How can an antibody cover the greasy side chains of a surface without stranding the charges that lie among them? That is the problem posed by this site, a patch of strands and loops on a bacterial YjdM C-terminal domain-containing protein.

Target sequence: MEEMKVVDSNWNELVAGDSITVIQNLKPKWAKDIKKGTAVKNIRLVAGDPELIEGRVEGVVMYLKTCFVKKLTKK

Starting antibody Fv: VH: EVKLVESGGGLVQPGGSLKLSCATSGFDIGKSMMYWVRQNSEKRLEWVAFIRGSEDEKFYADIVKGRFTISRDNAKNTLYLQMSRLKSEDTAMYYCTRREVPVVEPESQPNQADDWGQGTLVTVSA VL: DIQMTQTTSSLSASLGDRVTISCRASQDVKKAVNWYQQKPDGTVKLLIFYASKLESGVPSRFSGSGSGTDYSLTISNLEQEDIATYFCQQYYDDPPTFGGGTKLEIL

All structures and changes in binding here are predictions, not measurements. Binder residues carry H: for the heavy chain or L: for the light chain, target residues have no prefix, and numbering is sequential along each chain. Each candidate is compared with the parent sequence, the best design up to that point. The starting design cannot be placed on the target with confidence.

## H:Val101Ile

What would you expect H:Val101Ile to do to target engagement? Probably strengthen it. The model now settles on a pose, with this CDR-H3 isoleucine against Val61, Met62 and Tyr63 of a target strand. One extra carbon plausibly helps fill that hydrophobic patch. The candidate becomes the parent sequence.

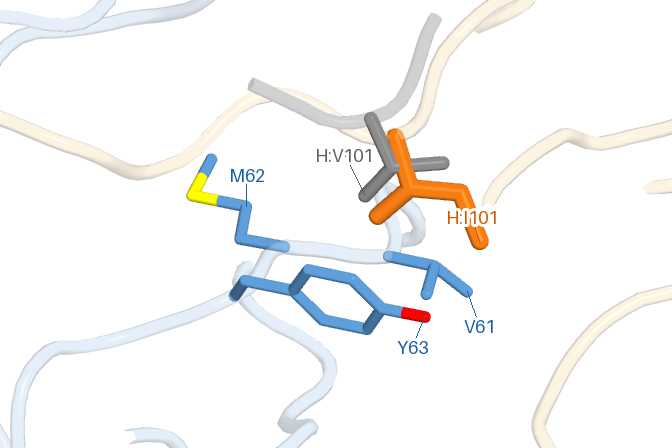
H:Val101Ile beside Val61, Met62 and Tyr63, with the old side chain gray, the new one orange and target residues blue. Each close-up shows one of several predicted models, with close polar atoms joined by dashes; the discussion ignores those that don't recur across predictions.

## H:Ile101Trp + L:Tyr91Phe

What verdict would you give H:Ile101Trp + L:Tyr91Phe? Unfavourable; predicted binding goes down, and no reliable pose remains. Tryptophan may be too bulky for the isoleucine's place on the strand. In CDR-L3, L:Tyr91 touches Val60 and hydrogen-bonds to the Trp30 backbone, and phenylalanine lacks its hydroxyl. Either replacement could be responsible, and neither is kept.

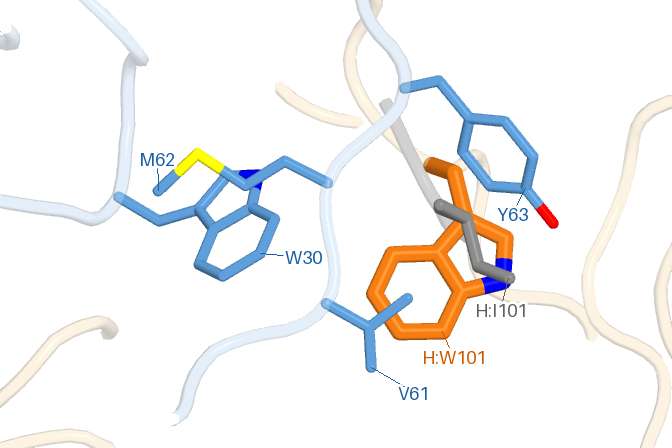
H:Ile101Trp with Trp30, Val61, Met62 and Tyr63.

## H:Arg52Glu + H:Ser108Ile

Hypothetically, would H:Arg52Glu + H:Ser108Ile make the binder worse or better? Far better, by prediction. In CDR-H2, H:Arg52 holds a positive charge close to Arg56. Glutamate turns that repulsion into a salt bridge while still touching Val61, and nearby H:Glu57 also pairs with Arg56.

In CDR-H3, H:Ser108 has no lasting contact, whereas isoleucine lies against Lys27 and Lys29, whose long stems offer hydrocarbon surface. Both replacements make chemical sense, though their shares cannot be separated. Both enter the parent sequence.

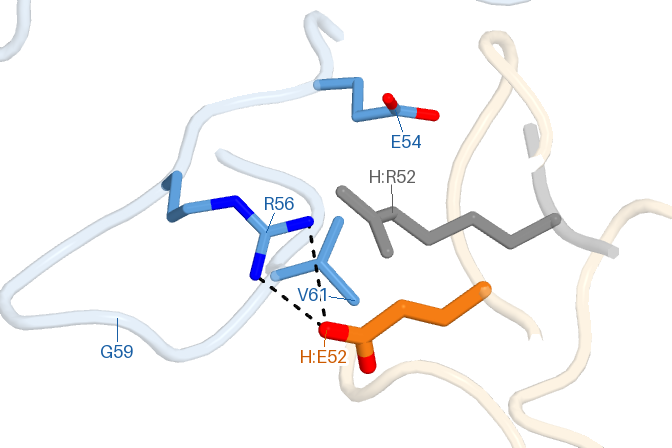
H:Arg52Glu with Glu54, Arg56, Gly59 and Val61.

## L:Asp93Trp

Would L:Asp93Trp be preferred over the parent sequence? No, the parent is predicted to bind better. Neither side chain at this CDR-L3 position holds a contact with the target, so the large ring gains nothing. Elsewhere, H:Ile108 and L:Tyr91 lose their contacts with Lys29, which suggests an indirect disturbance.

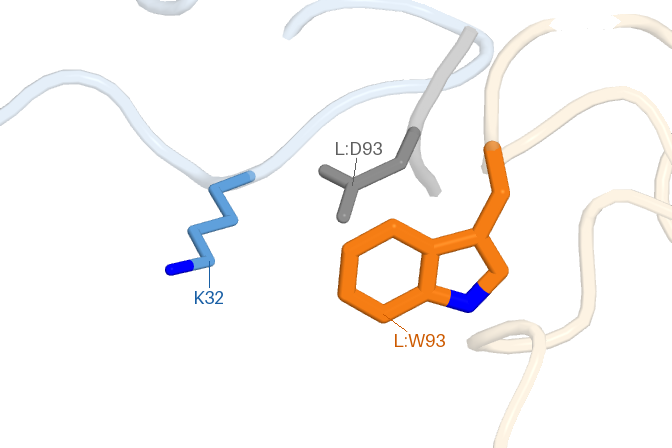
L:Asp93Trp with Lys32.

## H:Glu105Asn + L:Tyr92Met

Does H:Glu105Asn + L:Tyr92Met improve complementarity? No, modelled binding worsens. Asparagine keeps the CDR-H3 backbone hydrogen bond to Lys27, but trades the glutamate's salt bridge and packing with Lys65 for a hydrogen bond. In CDR-L3, methionine gives up the tyrosine's packing and hydrogen bond with Lys32. The grip on two lysines loosens at once, so the pair is dropped without a single culprit.

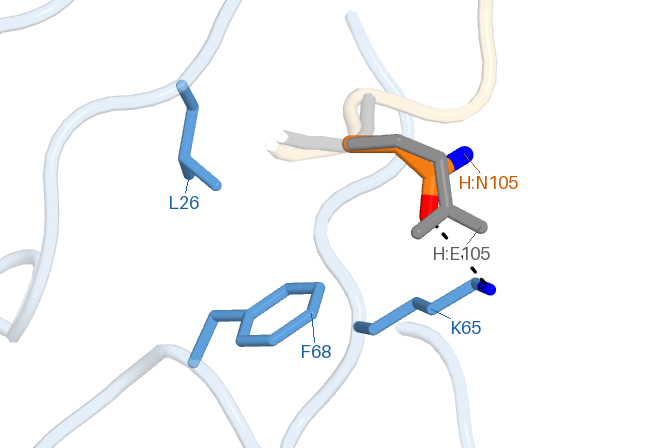
H:Glu105Asn with Leu26, Lys65 and Phe68.

## H:Gly53Thr + L:Glu55Asp

What follows for engagement from H:Gly53Thr + L:Glu55Asp? Probably a large weakening, and the pose becomes uncertain. H:Gly53 in CDR-H2 only grazes Glu54, but threonine needs more room and permits fewer backbone shapes. L:Glu55 in CDR-L2 forms a salt bridge with Lys29, which the shorter aspartate may struggle to reach. Both explanations remain possible, and the parent sequence stands.

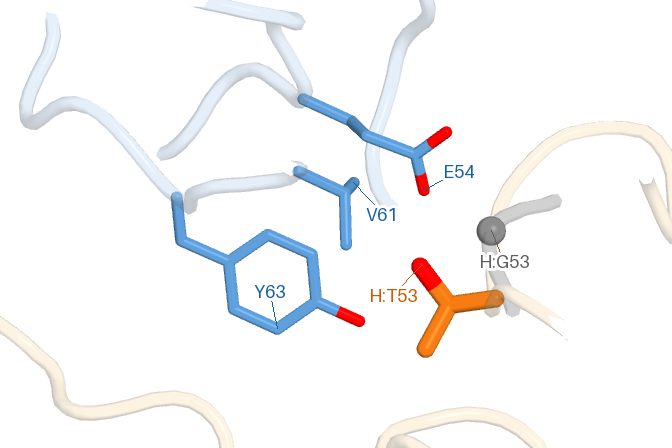
H:Gly53Thr with Glu54, Val61 and Tyr63, the variant laid onto the earlier design's pose.

## H:Ile101Leu + H:Glu107Trp

How would you judge H:Ile101Leu + H:Glu107Trp? Very unfavourable; computed binding falls sharply. Leucine matches isoleucine in size but branches differently, and it keeps Val61 and Tyr63 while missing Met62. H:Met33 also leaves Val61. Further along CDR-H3, position 107 merely brushes Lys27 with either side chain. Shape at 101 may matter, although removing a negative charge near a lysine could also contribute. Neither replacement stays.

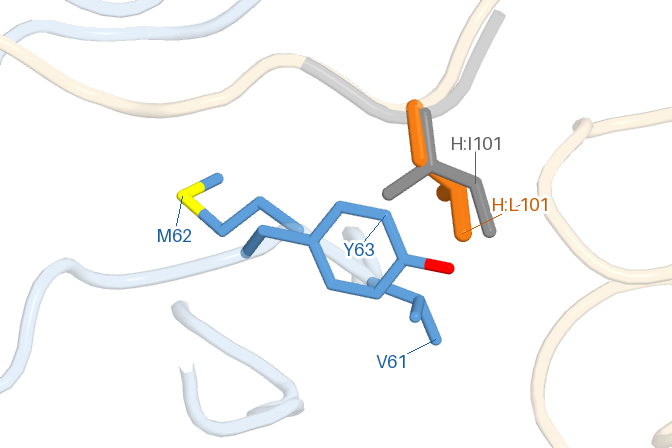
H:Ile101Leu with Val61, Met62 and Tyr63.

## H:Arg99Phe + H:Ile108Leu

Would H:Arg99Phe + H:Ile108Leu, both in CDR-H3, leave binding worse or better? Much worse, the model suggests. Phenylalanine rests on Trp30 as arginine does, but cannot offer a cation to the aromatic ring. Leucine retains Lys29 and loses Lys27. Packing of H:Met33 on Val61 and of L:Tyr92 on Lys32 also disappears, hinting at a wider shift. The pair is set aside.

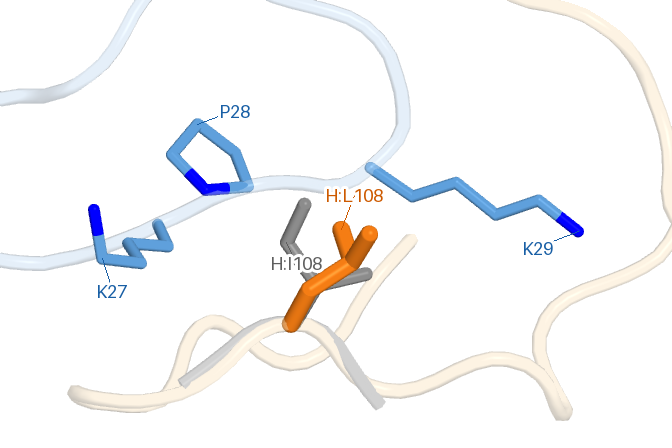
H:Ile108Leu with Lys27, Pro28 and Lys29.

## H:Glu105Val

Would you choose H:Glu105Val over the parent sequence? No, the parent is expected to bind far better. Valine preserves both the backbone hydrogen bond with Lys27 and the packing on Lys65, but it cannot form the salt bridge. Because this replacement comes alone, it points to the value of a negative charge facing Lys65. The earlier asparagine candidate, also neutral here, fits that reading.

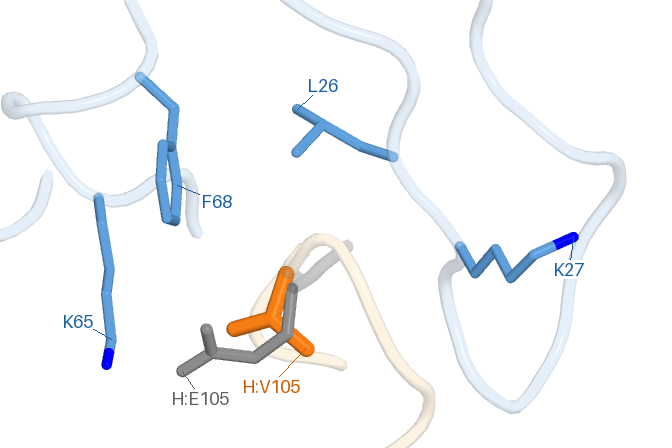
H:Glu105Val with Leu26, Lys27, Lys65 and Phe68.

## H:Lys31Arg + L:Ala32Tyr

Does H:Lys31Arg + L:Ala32Tyr improve the fit to the target? Yes, predicted binding improves. In CDR-H1, arginine does what lysine does, pairing with Asp49 and leaning on Tyr63. In CDR-L1, alanine has no stable contact, whereas tyrosine reaches Ala31, Glu58 and Val60 and hydrogen-bonds to Glu58. That added surface is the more visible explanation, but the tyrosine is not tested alone. Both are carried forward.

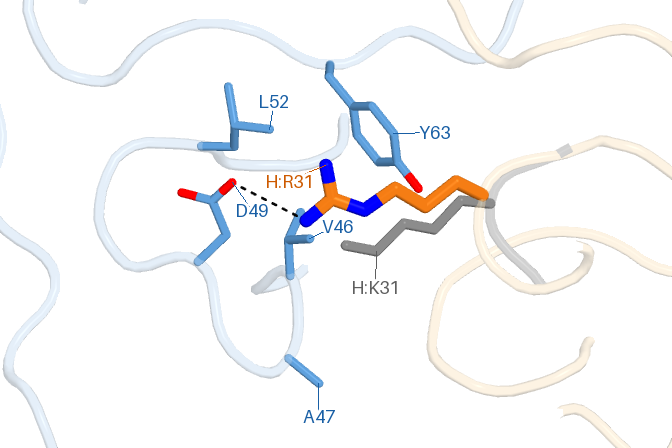
H:Lys31Arg with Val46, Ala47, Asp49, Leu52 and Tyr63.

## H:Val104Ala + L:Phe49Tyr

What consequence would you predict for H:Val104Ala + L:Phe49Tyr? Probably stronger engagement. In CDR-H3, alanine gives up Met62 and Leu64 but keeps Leu26, Pro28 and the backbone hydrogen bond with Tyr63. The framework tyrosine covers Lys29 and Trp30 just as phenylalanine does, and H:Pro102 gains contact with Lys29. A smaller residue might let the loop settle, but the contacts do not clearly explain the gain. Both join the parent sequence.

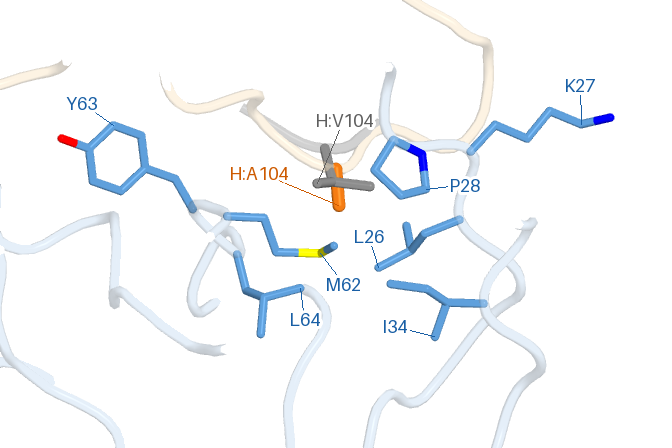
H:Val104Ala with Leu26, Lys27, Pro28, Ile34, Met62, Tyr63 and Leu64.

## L:Tyr91Ile

What is your verdict on L:Tyr91Ile? Unfavourable; modelled binding declines. The tyrosine packs against Trp30 and Val60 and hydrogen-bonds to the Trp30 backbone, while isoleucine scarcely reaches Trp30. Hydrophobicity alone seems insufficient here. The phenylalanine candidate is consistent with a role for the hydroxyl, though it carries a second replacement. Tyrosine stays.

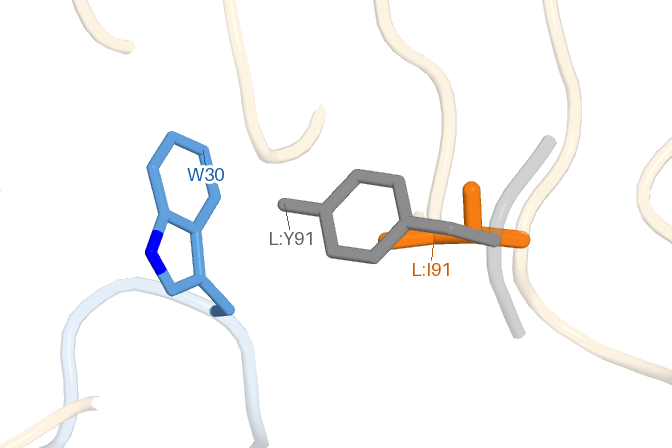
L:Tyr91Ile with Trp30, the old binder laid onto the new pose.

## L:Tyr50Asp

Would L:Tyr50Asp make this a worse binder or a better one? Worse, according to the prediction. This CDR-L2 tyrosine lies against Ala31 and Lys32. An acid might seem a natural partner for lysine, but the short aspartate makes no persistent contact, and the H:Glu100 backbone loses its hydrogen bond to Trp30. The ring's reach and surface appear more useful than charge, and the parent keeps them.

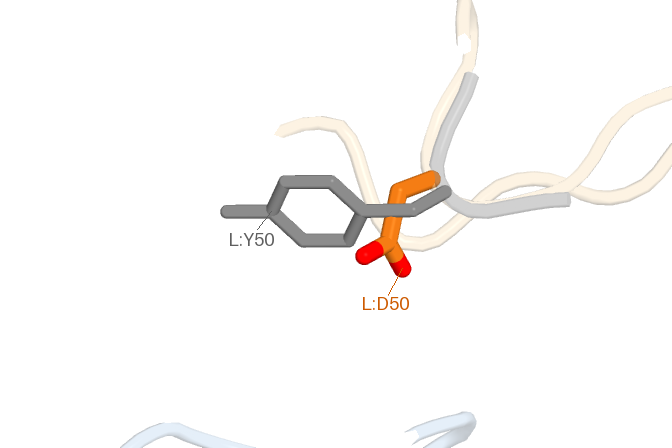
L:Tyr50Asp, the old binder laid onto the new pose, with no target residue close enough to draw.

## H:Ile101His + H:Pro106Ser

Is H:Ile101His + H:Pro106Ser preferable to the parent sequence? No, computed binding strongly favours the parent. Histidine, like leucine, touches Val61 and Tyr63 but misses Met62, and H:Met33 again leaves Val61. H:Pro106 sits against Leu26 and Phe68, whereas serine only skims the loop from Gln24 to Lys27. Both replacements put polar groups in hydrophobic places, and losing proline may also loosen CDR-H3. Their separate costs are unknown.

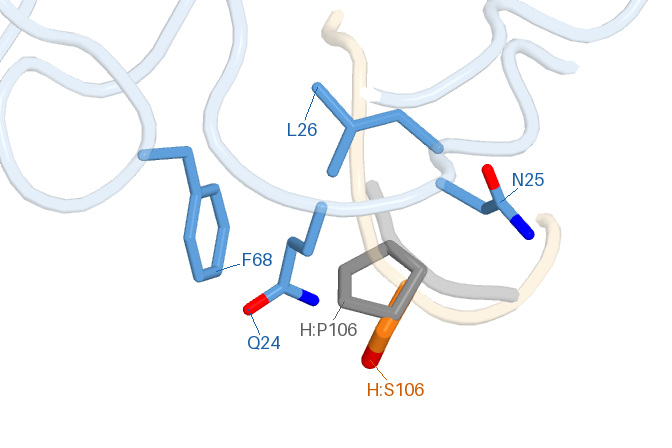
H:Pro106Ser with Gln24, Asn25, Leu26 and Phe68.

## H:Glu57Met

Does H:Glu57Met improve complementarity at the interface? No, predicted binding is about the same. This CDR-H2 glutamate now forms a salt bridge with Arg44, which methionine only grazes. The glutamate switches between Arg44 and Arg56 from one model to another, so its pairing may be loose and worth little. The parent sequence is retained.

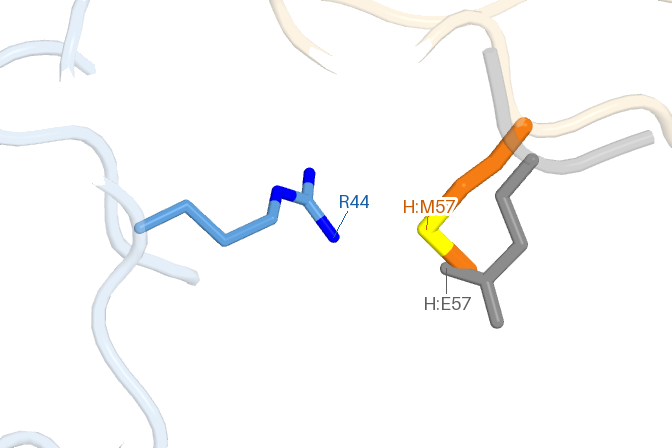
H:Glu57Met with Arg44.

## What the target asks of a binder

The best design carries H:Lys31Arg + H:Arg52Glu + H:Val101Ile + H:Val104Ala + H:Ser108Ile + L:Ala32Tyr + L:Phe49Tyr. It has a confidently modelled interface and is predicted to bind far better than the start.

Final sequence: VH: EVKLVESGGGLVQPGGSLKLSCATSGFDIGRSMMYWVRQNSEKRLEWVAFIEGSEDEKFYADIVKGRFTISRDNAKNTLYLQMSRLKSEDTAMYYCTRREIPVAEPEIQPNQADDWGQGTLVTVSA VL: DIQMTQTTSSLSASLGDRVTISCRASQDVKKYVNWYQQKPDGTVKLLIYYASKLESGVPSRFSGSGSGTDYSLTISNLEQEDIATYFCQQYYDDPPTFGGGTKLEIL

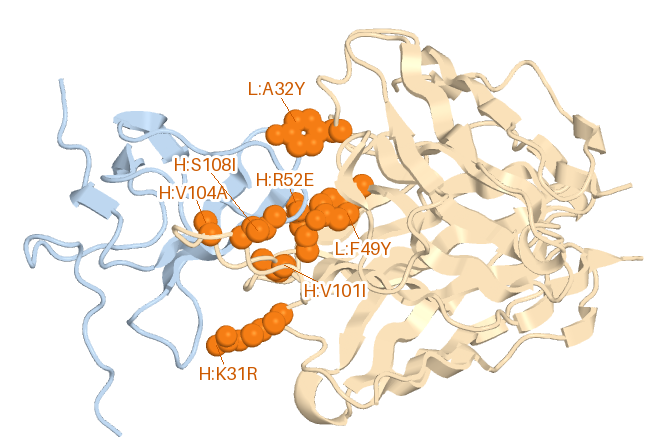
The final complex, with the target pale blue, the binder pale orange and side chains that differ from the start as orange spheres.

The predictions favour a CDR-H3 that fits closely along the target strand, with backbone hydrogen bonds to Tyr63 and Lys27. Isoleucine suits H:101, against Val61, Met62 and Tyr63. The preferred design also has a small residue at H:104 and proline at H:106, though neither is tested alone.

Around the loop from Lys29 to Lys32, the models favour light-chain tyrosines. The evidence is clearest at L:50 and L:91, while those at L:32 and L:49 arrive in paired replacements.

Charges do best where they reach a partner: above all H:Glu105 with Lys65, and probably H:Glu52 with Arg56, L:Glu55 with Lys29 and H:Arg31 with Asp49. The acid at H:57 appears dispensable. The predictions argue against a positive charge beside Arg56, a neutral residue at H:105, trading contacting tyrosines for smaller side chains, and adding bulk where it finds nothing to touch.